Nanobody design against a TfoX N-terminal domain-containing protein

The site on this alphaproteobacterial TfoX N-terminal domain-containing protein posed a mixed chemical problem: its mostly helical surface placed nonpolar side chains beside many acidic ones. A binder had to cover the former without stripping water from carboxylates that it could not partner.

Target sequence: MTASRDFTAFVQELFAPLGGVAVRPMFGGAGVYSRGVMFALIDDDTLYLKADAESKKAFEARGCEPFVYDGKGKPVQMSYWKMPPELVDDADEAVKWAQTALSIARAEKAATPPPSRRVTLGAARRHR

Starting nanobody: EVQLVESGGGLVQPGGSLTLSCAASGSNLSRYIRAWYRQAPGKKRELVAGITSNGWKIYMDSVKGRFTISRDNAKNSVYLQMNSLRAEDTAVYYCTARRLYSRGRRTPKYWGQGTLVTVSS

Structure prediction before any mutation:
Amino acid sequence: MTASRDFTAFVQELFAPLGGVAVRPMFGGAGVYSRGVMFALIDDDTLYLKADAESKKAFEARGCEPFVYDGKGKPVQMSYWKMPPELVDDADEAVKWAQTALSIARAEKAATPPPSRRVTLGAARRHR
Amino acid sequence: EVQLVESGGGLVQPGGSLTLSCAASGSNLSRYIRAWYRQAPGKKRELVAGITSNGWKIYMDSVKGRFTISRDNAKNSVYLQMNSLRAEDTAVYYCTARRLYSRGRRTPKYWGQGTLVTVSS
């Protein structure tokens, strides 16, 4: 696992003001969620924040690079950018950057229609 | 009230080593993030290294492999081992302590007075 227990605990504490923060293992690292919405990821104890075409400019101005992973023979660039490392000791600023990332992630999730708009059948679903 | 006192600065030749210490009083700092910053004349103060309460460490690229941060919670202290020193490491070094939250509120970042490190022939 490329997300250590100590770093994971730190990330949860750092972003606590966002509310409902959880870190879950994923794909050789970890995903960072606020109330079920993934806004960041961890790879090799490095934190990457969700960005869009506008917000990535702030990362580029700081010399930060996007997250890229090997997708079985092809590099895959995700829309996550390395958080400037100095922000680990600047919690107020780190939370501001994470709030922007969370806003972007929420907008992206809202643009993808949920598969469960159909009614809940009866009182319970059997596959649960 | 947290108070931080750095020590261990001085004059050293290039390639030499120094150990900086930062002793704290006024509160137990085991749950604090501890860090070292430096400021050279005419430059902005910059992070050098940090260590979280759980032991996770970060270093700026220019010091990786040469500097090591550590903490000793029993002595309420943080250390910076500086090896292979270079002229560009000349600066006033400050230690810091910050607990992200206390009773749901952020706490201030505390700063020491600084200790001068001069790397010169």

Numbering is sequential along each chain, without an antibody scheme, and residues belong to the binder unless assigned to the target. Initially, CDR2 lay against target Asp6, Phe7, Phe10 and Val88, while CDR3 reached from target Glu13 and Leu14 to target Asp89 and Asp92. All structures and binding changes were computed by a predictive model, and none was measured.

Trial 1 changed Ile58 to Thr in CDR2 and Lys109 to Arg in CDR3. Ile58 had rested against target Pro85 and Val88, and Lys109 had formed a salt bridge and a backbone hydrogen bond with target Asp89. Calculations indicated that the pair strongly disfavored complex formation. No reliable pose emerged, so neither mutation could be singled out.

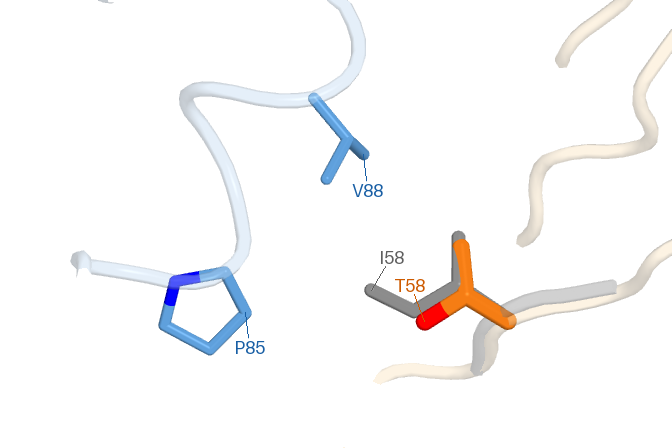
Ile58 to Thr near target Pro85 and Val88, overlaid on the earlier pose, with the old side chain gray, the new one orange and target residues blue. Here and below, any dashes link polar atoms that lie close in one sampled model; the text follows the consensus of the predictions, so the two can differ.

Trial 2 combined Thr52 to Val, Leu100 to Met and Lys109 to His. Thr52 had touched target Phe10, Leu100 had met target Glu13, Leu14 and Ala91, and Lys109 had paired with target Asp89. The bottom line was improved predicted binding, and this became the running best. Val52 stayed on target Phe10, which Met100 now reached too, while His109 hydrogen-bonded to target Asp89 and Arg98 gained a bond to its backbone. Fuller nonpolar cover of the phenyl ring may have helped, although the three mutations shared the credit.

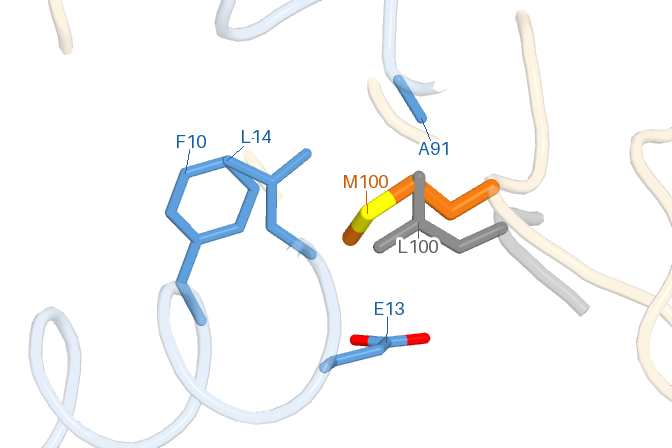
Leu100 to Met among target Phe10, Glu13, Leu14 and Ala91.

Trial 3 changed Ile33 to Thr in CDR1, Val52 to Thr and His109 to Lys. Ile33 had grazed target Val88 and Asp89, while Val52 and His109 had met target Phe10 and Asp89, respectively. The computed result read as a probable large loss in affinity. The binder could not be placed with confidence; undoing two recent mutations may have contributed.

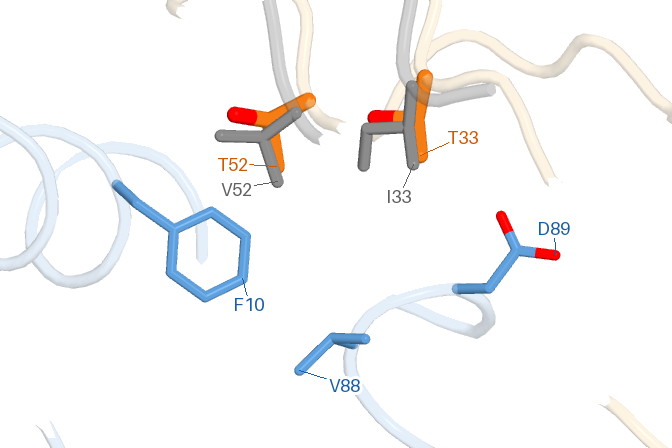
Val52 to Thr and Ile33 to Thr near target Phe10, Val88 and Asp89.

Trial 4 changed Met100 to Tyr, Tyr101 to Gly and Thr107 to Gly, all in CDR3. Met100 had covered the patch around target Phe10, and Thr107 had lacked a lasting contact. Tyr101 had lain against target Leu14, Pro17 and Ala91, hydrogen-bonding to the leucine's backbone. As modelled, the binder greatly underperformed the running best. Its pose was uncertain, and two glycines plausibly loosened the loop while removing an aromatic contact.

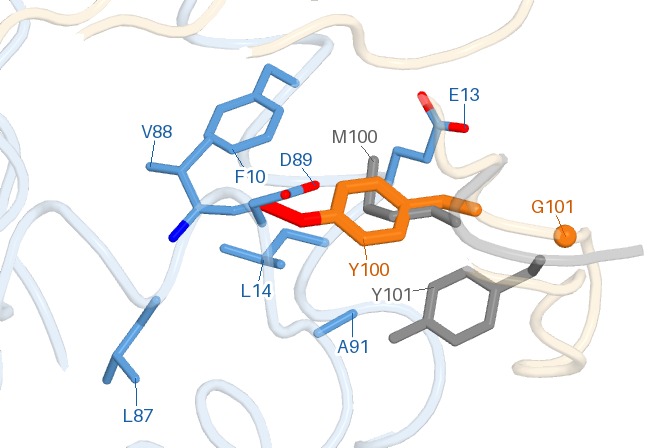
Met100 to Tyr and Tyr101 to Gly near target Phe10, Glu13, Leu14 and Ala91.

Trial 5 combined Ile33 to Leu, Thr96 to Ile and Tyr101 to Arg. The first two had skimmed target Asp89, and Tyr101 had covered target Leu14 and Pro17. When these entered the running best, predicted binding declined sharply. No dependable pose remained. Arginine may have suited the tyrosine's nonpolar surroundings poorly, but its effect was not isolated.

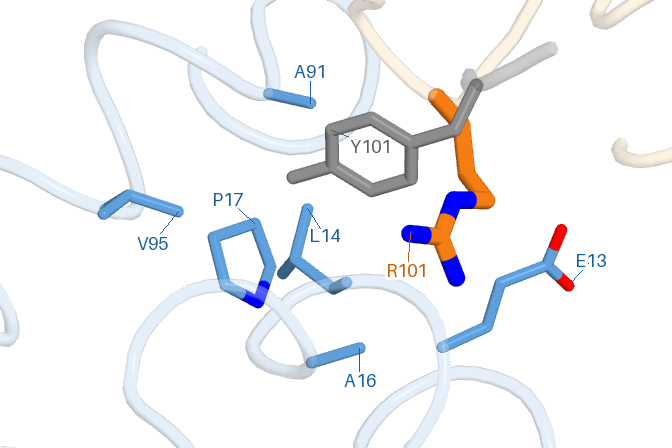
Tyr101 to Arg near target Glu13, Leu14, Pro17 and Ala91.

Trial 6 changed only Ile33 to His, at the fringe of target Val88 and Asp89. The predicted outcome was no real change in binding, and Ile33 stayed. His33 hydrogen-bonded to target Glu13, while Trp56 lost its packing against target Val88, so a gain and a loss may have cancelled.

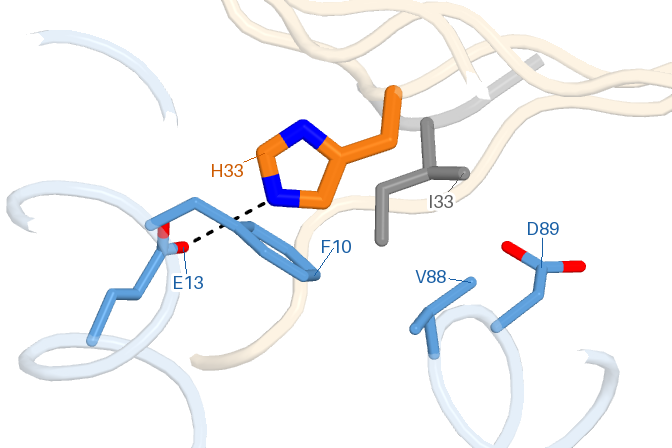
Ile33 to His with target Phe10, Glu13, Val88 and Asp89.

Trial 7 paired Ile33 to Leu with Met100 to Leu. Ile33 had made only glancing contacts, whereas Met100 had spanned target Phe10, Glu13, Leu14 and Ala91. The calculations showed complex formation to be heavily disfavored. There was no trustworthy pose to explain this, but preserving nonpolar character was evidently insufficient.

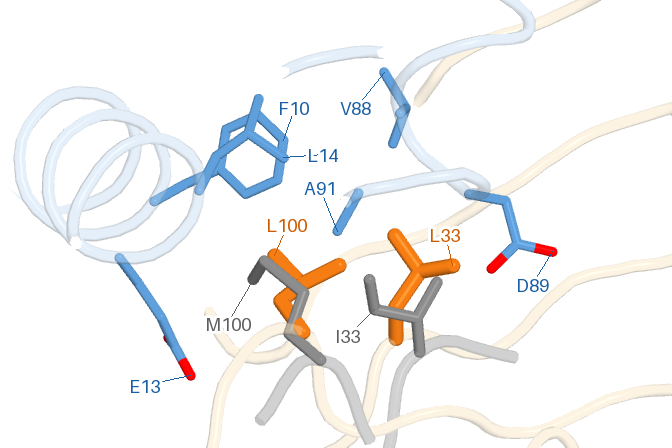
Met100 to Leu and Ile33 to Leu near target Phe10, Leu14, Val88 and Asp89.

Trial 8 changed Ala35 to Val, Thr96 to Gln and Tyr101 to Asn. Ala35 and Thr96 had brushed target Asp89, and Tyr101 had lain along target Leu14 and Pro17. The verdict was much poorer predicted binding. With no settled pose, crowding near the aspartate and loss of the aromatic ring both remained possible causes.

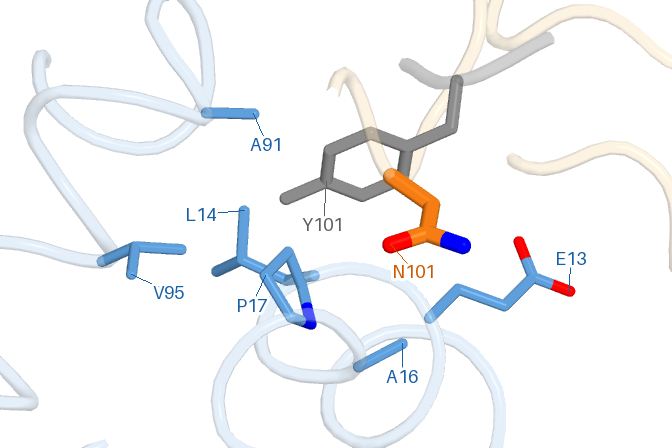
Tyr101 to Asn beside target Leu14, Pro17 and Ala91.

Trial 9 changed Val52 to Met and His109 to Arg, residues that had contacted target Phe10 and Asp89, respectively. The prediction pointed to a likely steep drop in affinity. The binding geometry was unresolved, though either longer side chain may have been hard to accommodate.

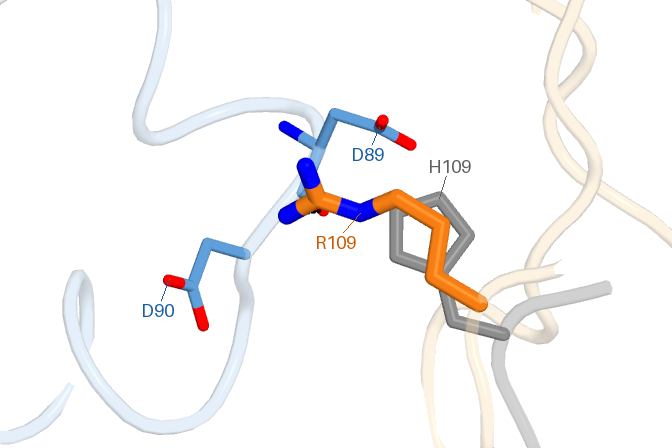
His109 to Arg beside target Asp89 and Asp90.

Trial 10 changed Arg99 to Ile, at a CDR3 position with no persistent target contact. In the computed assessment, the binder far outperformed the running best and replaced it. Ile99 made no persistent contact either, though Ile33 now packed against target Asp89. The contacts did not explain so large a gain; a branched residue may have steadied the loop between Arg98 and Met100.

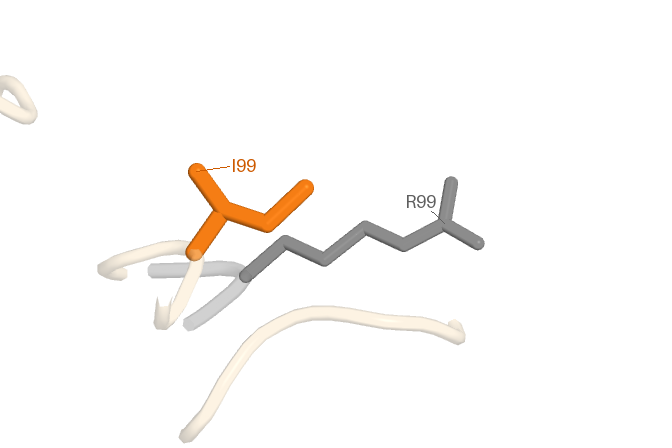
Arg99 to Ile, with no target residue close enough to be drawn.

Trial 11 combined Ile58 to Thr with Thr107 to Ala. Ile58 had leaned on target Pro85 and Val88, while Thr107 had no regular partner. With both introduced, modelled binding improved, and both were carried forward. Thr58 only grazed target Val88, and Ala107 target Asp92, which left the gain unexplained. Thr58 was at least tolerated here, suggesting that Arg109 or the earlier sequence context had mattered in trial 1.

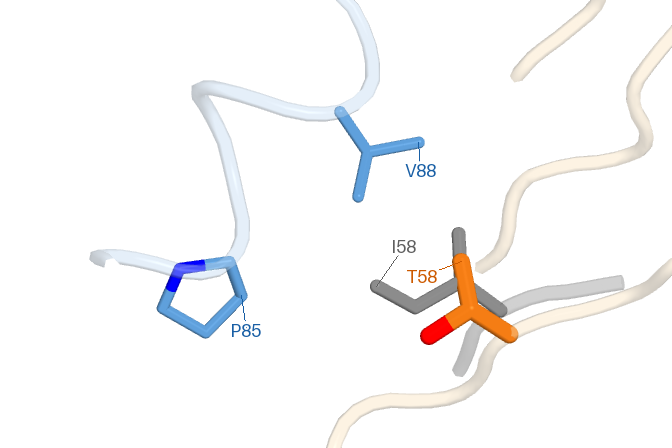
Ile58 to Thr beside target Pro85 and Val88.

Trial 12 changed Trp56 to Lys and Arg106 to Tyr. Trp56 had contacted target Asp6, Phe7, Phe10 and Val88 and hydrogen-bonded to target Asp45. Arg106 had formed a salt bridge with target Asp90, close to the like charge of target Lys96. The outcome was a large predicted loss of binding. No credible pose was found, plausibly because a broad ring and an ion pair disappeared together.

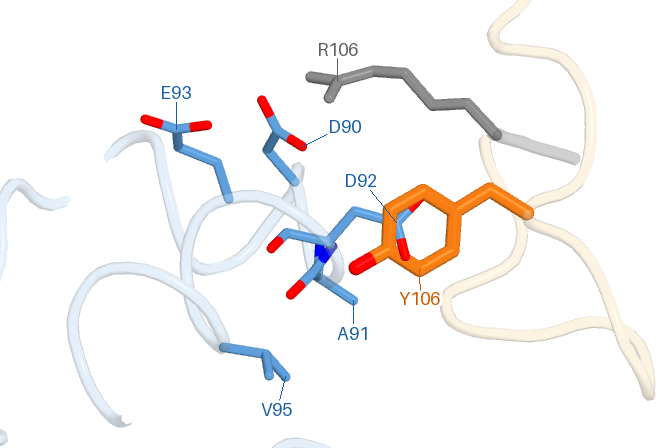
Arg106 to Tyr near target Asp90, Asp92 and Glu93, overlaid on the earlier pose.

Trial 13 changed Arg98 to Trp alone. The arginine had formed a salt bridge with target Asp90 and a hydrogen bond to the backbone of target Asp89. Calculations indicated that the mutation strongly disfavored association. The variant lacked a reliable pose; a bulky neutral ring probably fitted poorly against this acidic stretch.

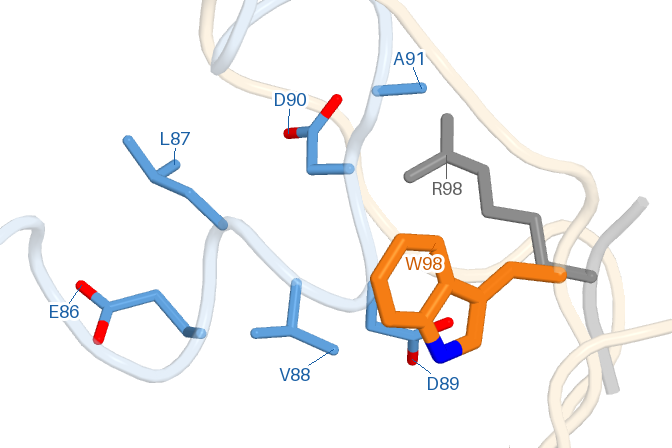
Arg98 to Trp near target Val88, Asp89 and Asp90, overlaid on the earlier pose.

Trial 14 combined Arg98 to Gly, Met100 to Val and Tyr101 to Arg. Arg98 had held target Asp89 and Asp90, while the other two had covered the surface from target Phe10 to Pro17. The net result was far poorer predicted binding. Gly98 and Arg101 made only marginal contacts, Val100 kept just target Glu13, and Arg106 lost its salt bridge to target Asp90. Polar anchoring and nonpolar cover apparently eroded together.

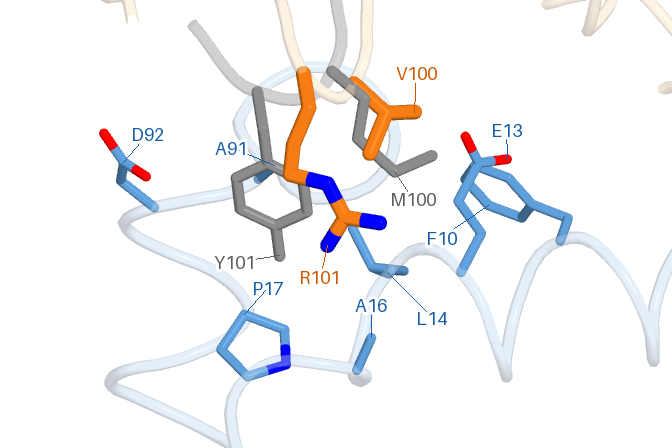
Met100 to Val and Tyr101 to Arg near target Phe10, Glu13, Leu14 and Pro17.

Trial 15 changed Thr96 to Asn and Arg98 to Lys. Thr96 had lightly touched target Asp89, and Arg98 had engaged target Asp89 and Asp90. The modelling suggested a probable large loss in affinity. No clear pose emerged. Lysine kept the charge but perhaps could not reproduce arginine's spread of hydrogen bonds, although Asn96 could also have been responsible.

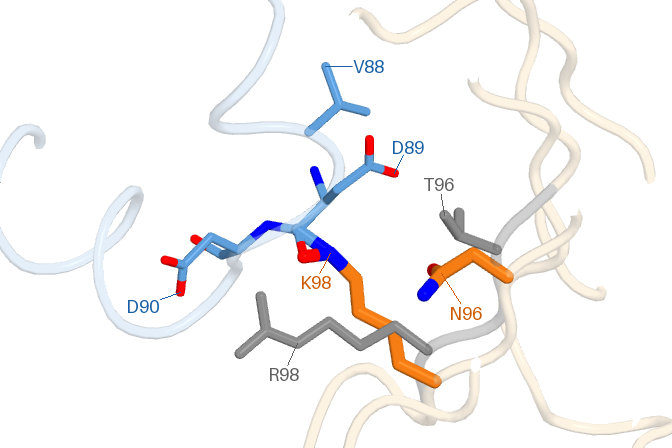
Arg98 to Lys and Thr96 to Asn near target Val88, Asp89 and Asp90.

Trial 16 changed only Trp56 to Tyr, replacing the ring that had linked target Asp6, Phe7, Phe10, Asp45 and Val88. The binder was predicted to underperform the running best. Tyr56 kept the first three contacts and bonded to the backbone of target Asp45, but lost target Val88. Thr58 picked up that valine, and Asp61 formed a salt bridge with target Lys82, yet these apparently did not replace the larger ring's reach.

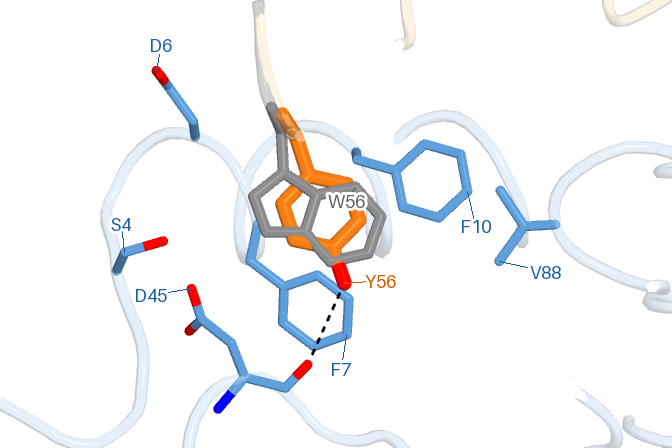
Trp56 to Tyr among target Asp6, Phe7, Phe10, Asp45 and Val88.

Trial 17 changed Asn54 to Phe, Arg98 to Ser and Tyr101 to Leu. These had hydrogen-bonded to the target backbone at Asp6, Asp89 and Leu14, respectively. On their introduction, computed binding declined. The pose shifted: Phe54 lay against target Asp6, Phe7 and Phe10, while Trp56 lost target Asp6 and Phe10. Ser98 bonded to target Asp89, and Leu101 merely brushed target Glu13. The new ring seemed to take over existing packing while CDR3 lost some of its hold.

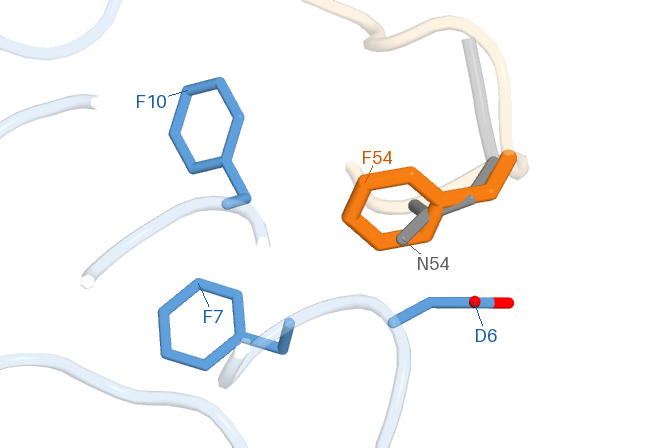
Asn54 to Phe near target Asp6, Phe7 and Phe10, with the old binder overlaid on the new pose.

Trial 18 changed Val52 to Thr, Met100 to Leu and His109 to Lys, restoring the starting residues. The first two had shared target Phe10, and His109 had bonded to target Asp89. The computed outcome was a large loss of binding. Yet Thr52 and Leu100 kept the same partners, and Lys109 added a salt bridge with target Asp89. The contacts did not explain the loss, though its direction agreed with trial 2.

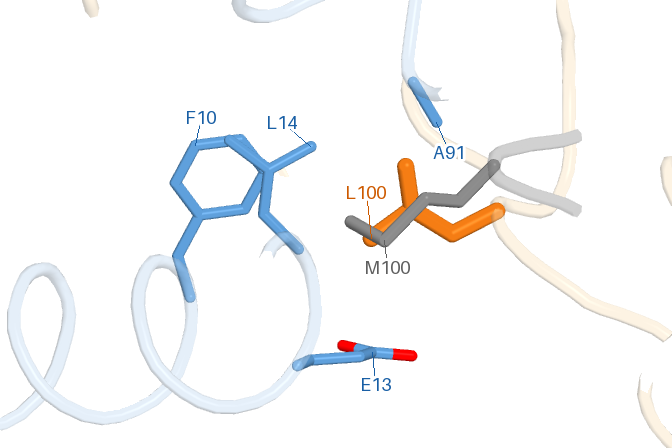
Met100 to Leu among target Phe10, Glu13, Leu14 and Ala91.

The overall best came from trial 11 and carried Thr52 to Val, Ile58 to Thr, Arg99 to Ile, Leu100 to Met, Thr107 to Ala and Lys109 to His. Its interface was confidently modelled, and its predicted binding far exceeded that of the start.

Final sequence: EVQLVESGGGLVQPGGSLTLSCAASGSNLSRYIRAWYRQAPGKKRELVAGIVSNGWKTYMDSVKGRFTISRDNAKNSVYLQMNSLRAEDTAVYYCTARIMYSRGRRAPHYWGQGTLVTVSS

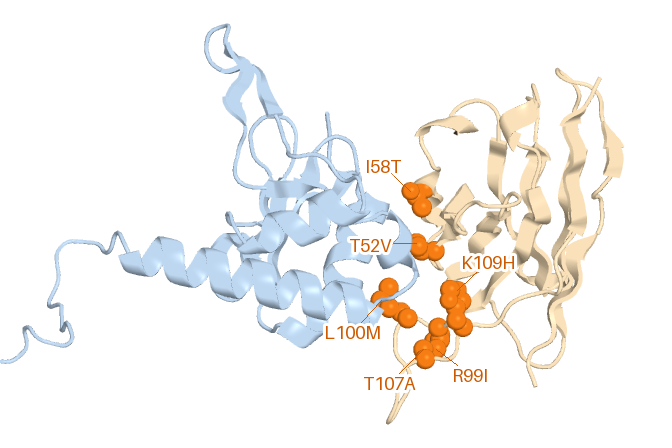
The whole final complex, with the target pale blue, the binder pale orange and side chains that differ from the start as orange spheres.

Overall, the predictions favored nonpolar cover of the target helix bearing Phe7, Phe10 and Leu14. That meant a broad aromatic at binder position 56, where Trp surpassed Tyr, with compact Val52, flexible Met100 and Tyr101, whose ring offered both packing and a hydrogen bond. At target Asp89 and Asp90, they favored hydrogen-bonding and cationic partners, supplied by framework Tyr37, Arg98, Arg106 and His109. Away from direct contact, they strongly preferred Ile to Arg at position 99.

Single mutations supported the preferences at binder positions 56, 98 and 99, whereas Val52, Met100, Tyr101 and His109 were tested only in combinations. The predictions argued against shrinking Trp56, replacing Arg98 or Tyr101, and assuming that more positive charge or more salt bridges would suit this acidic target.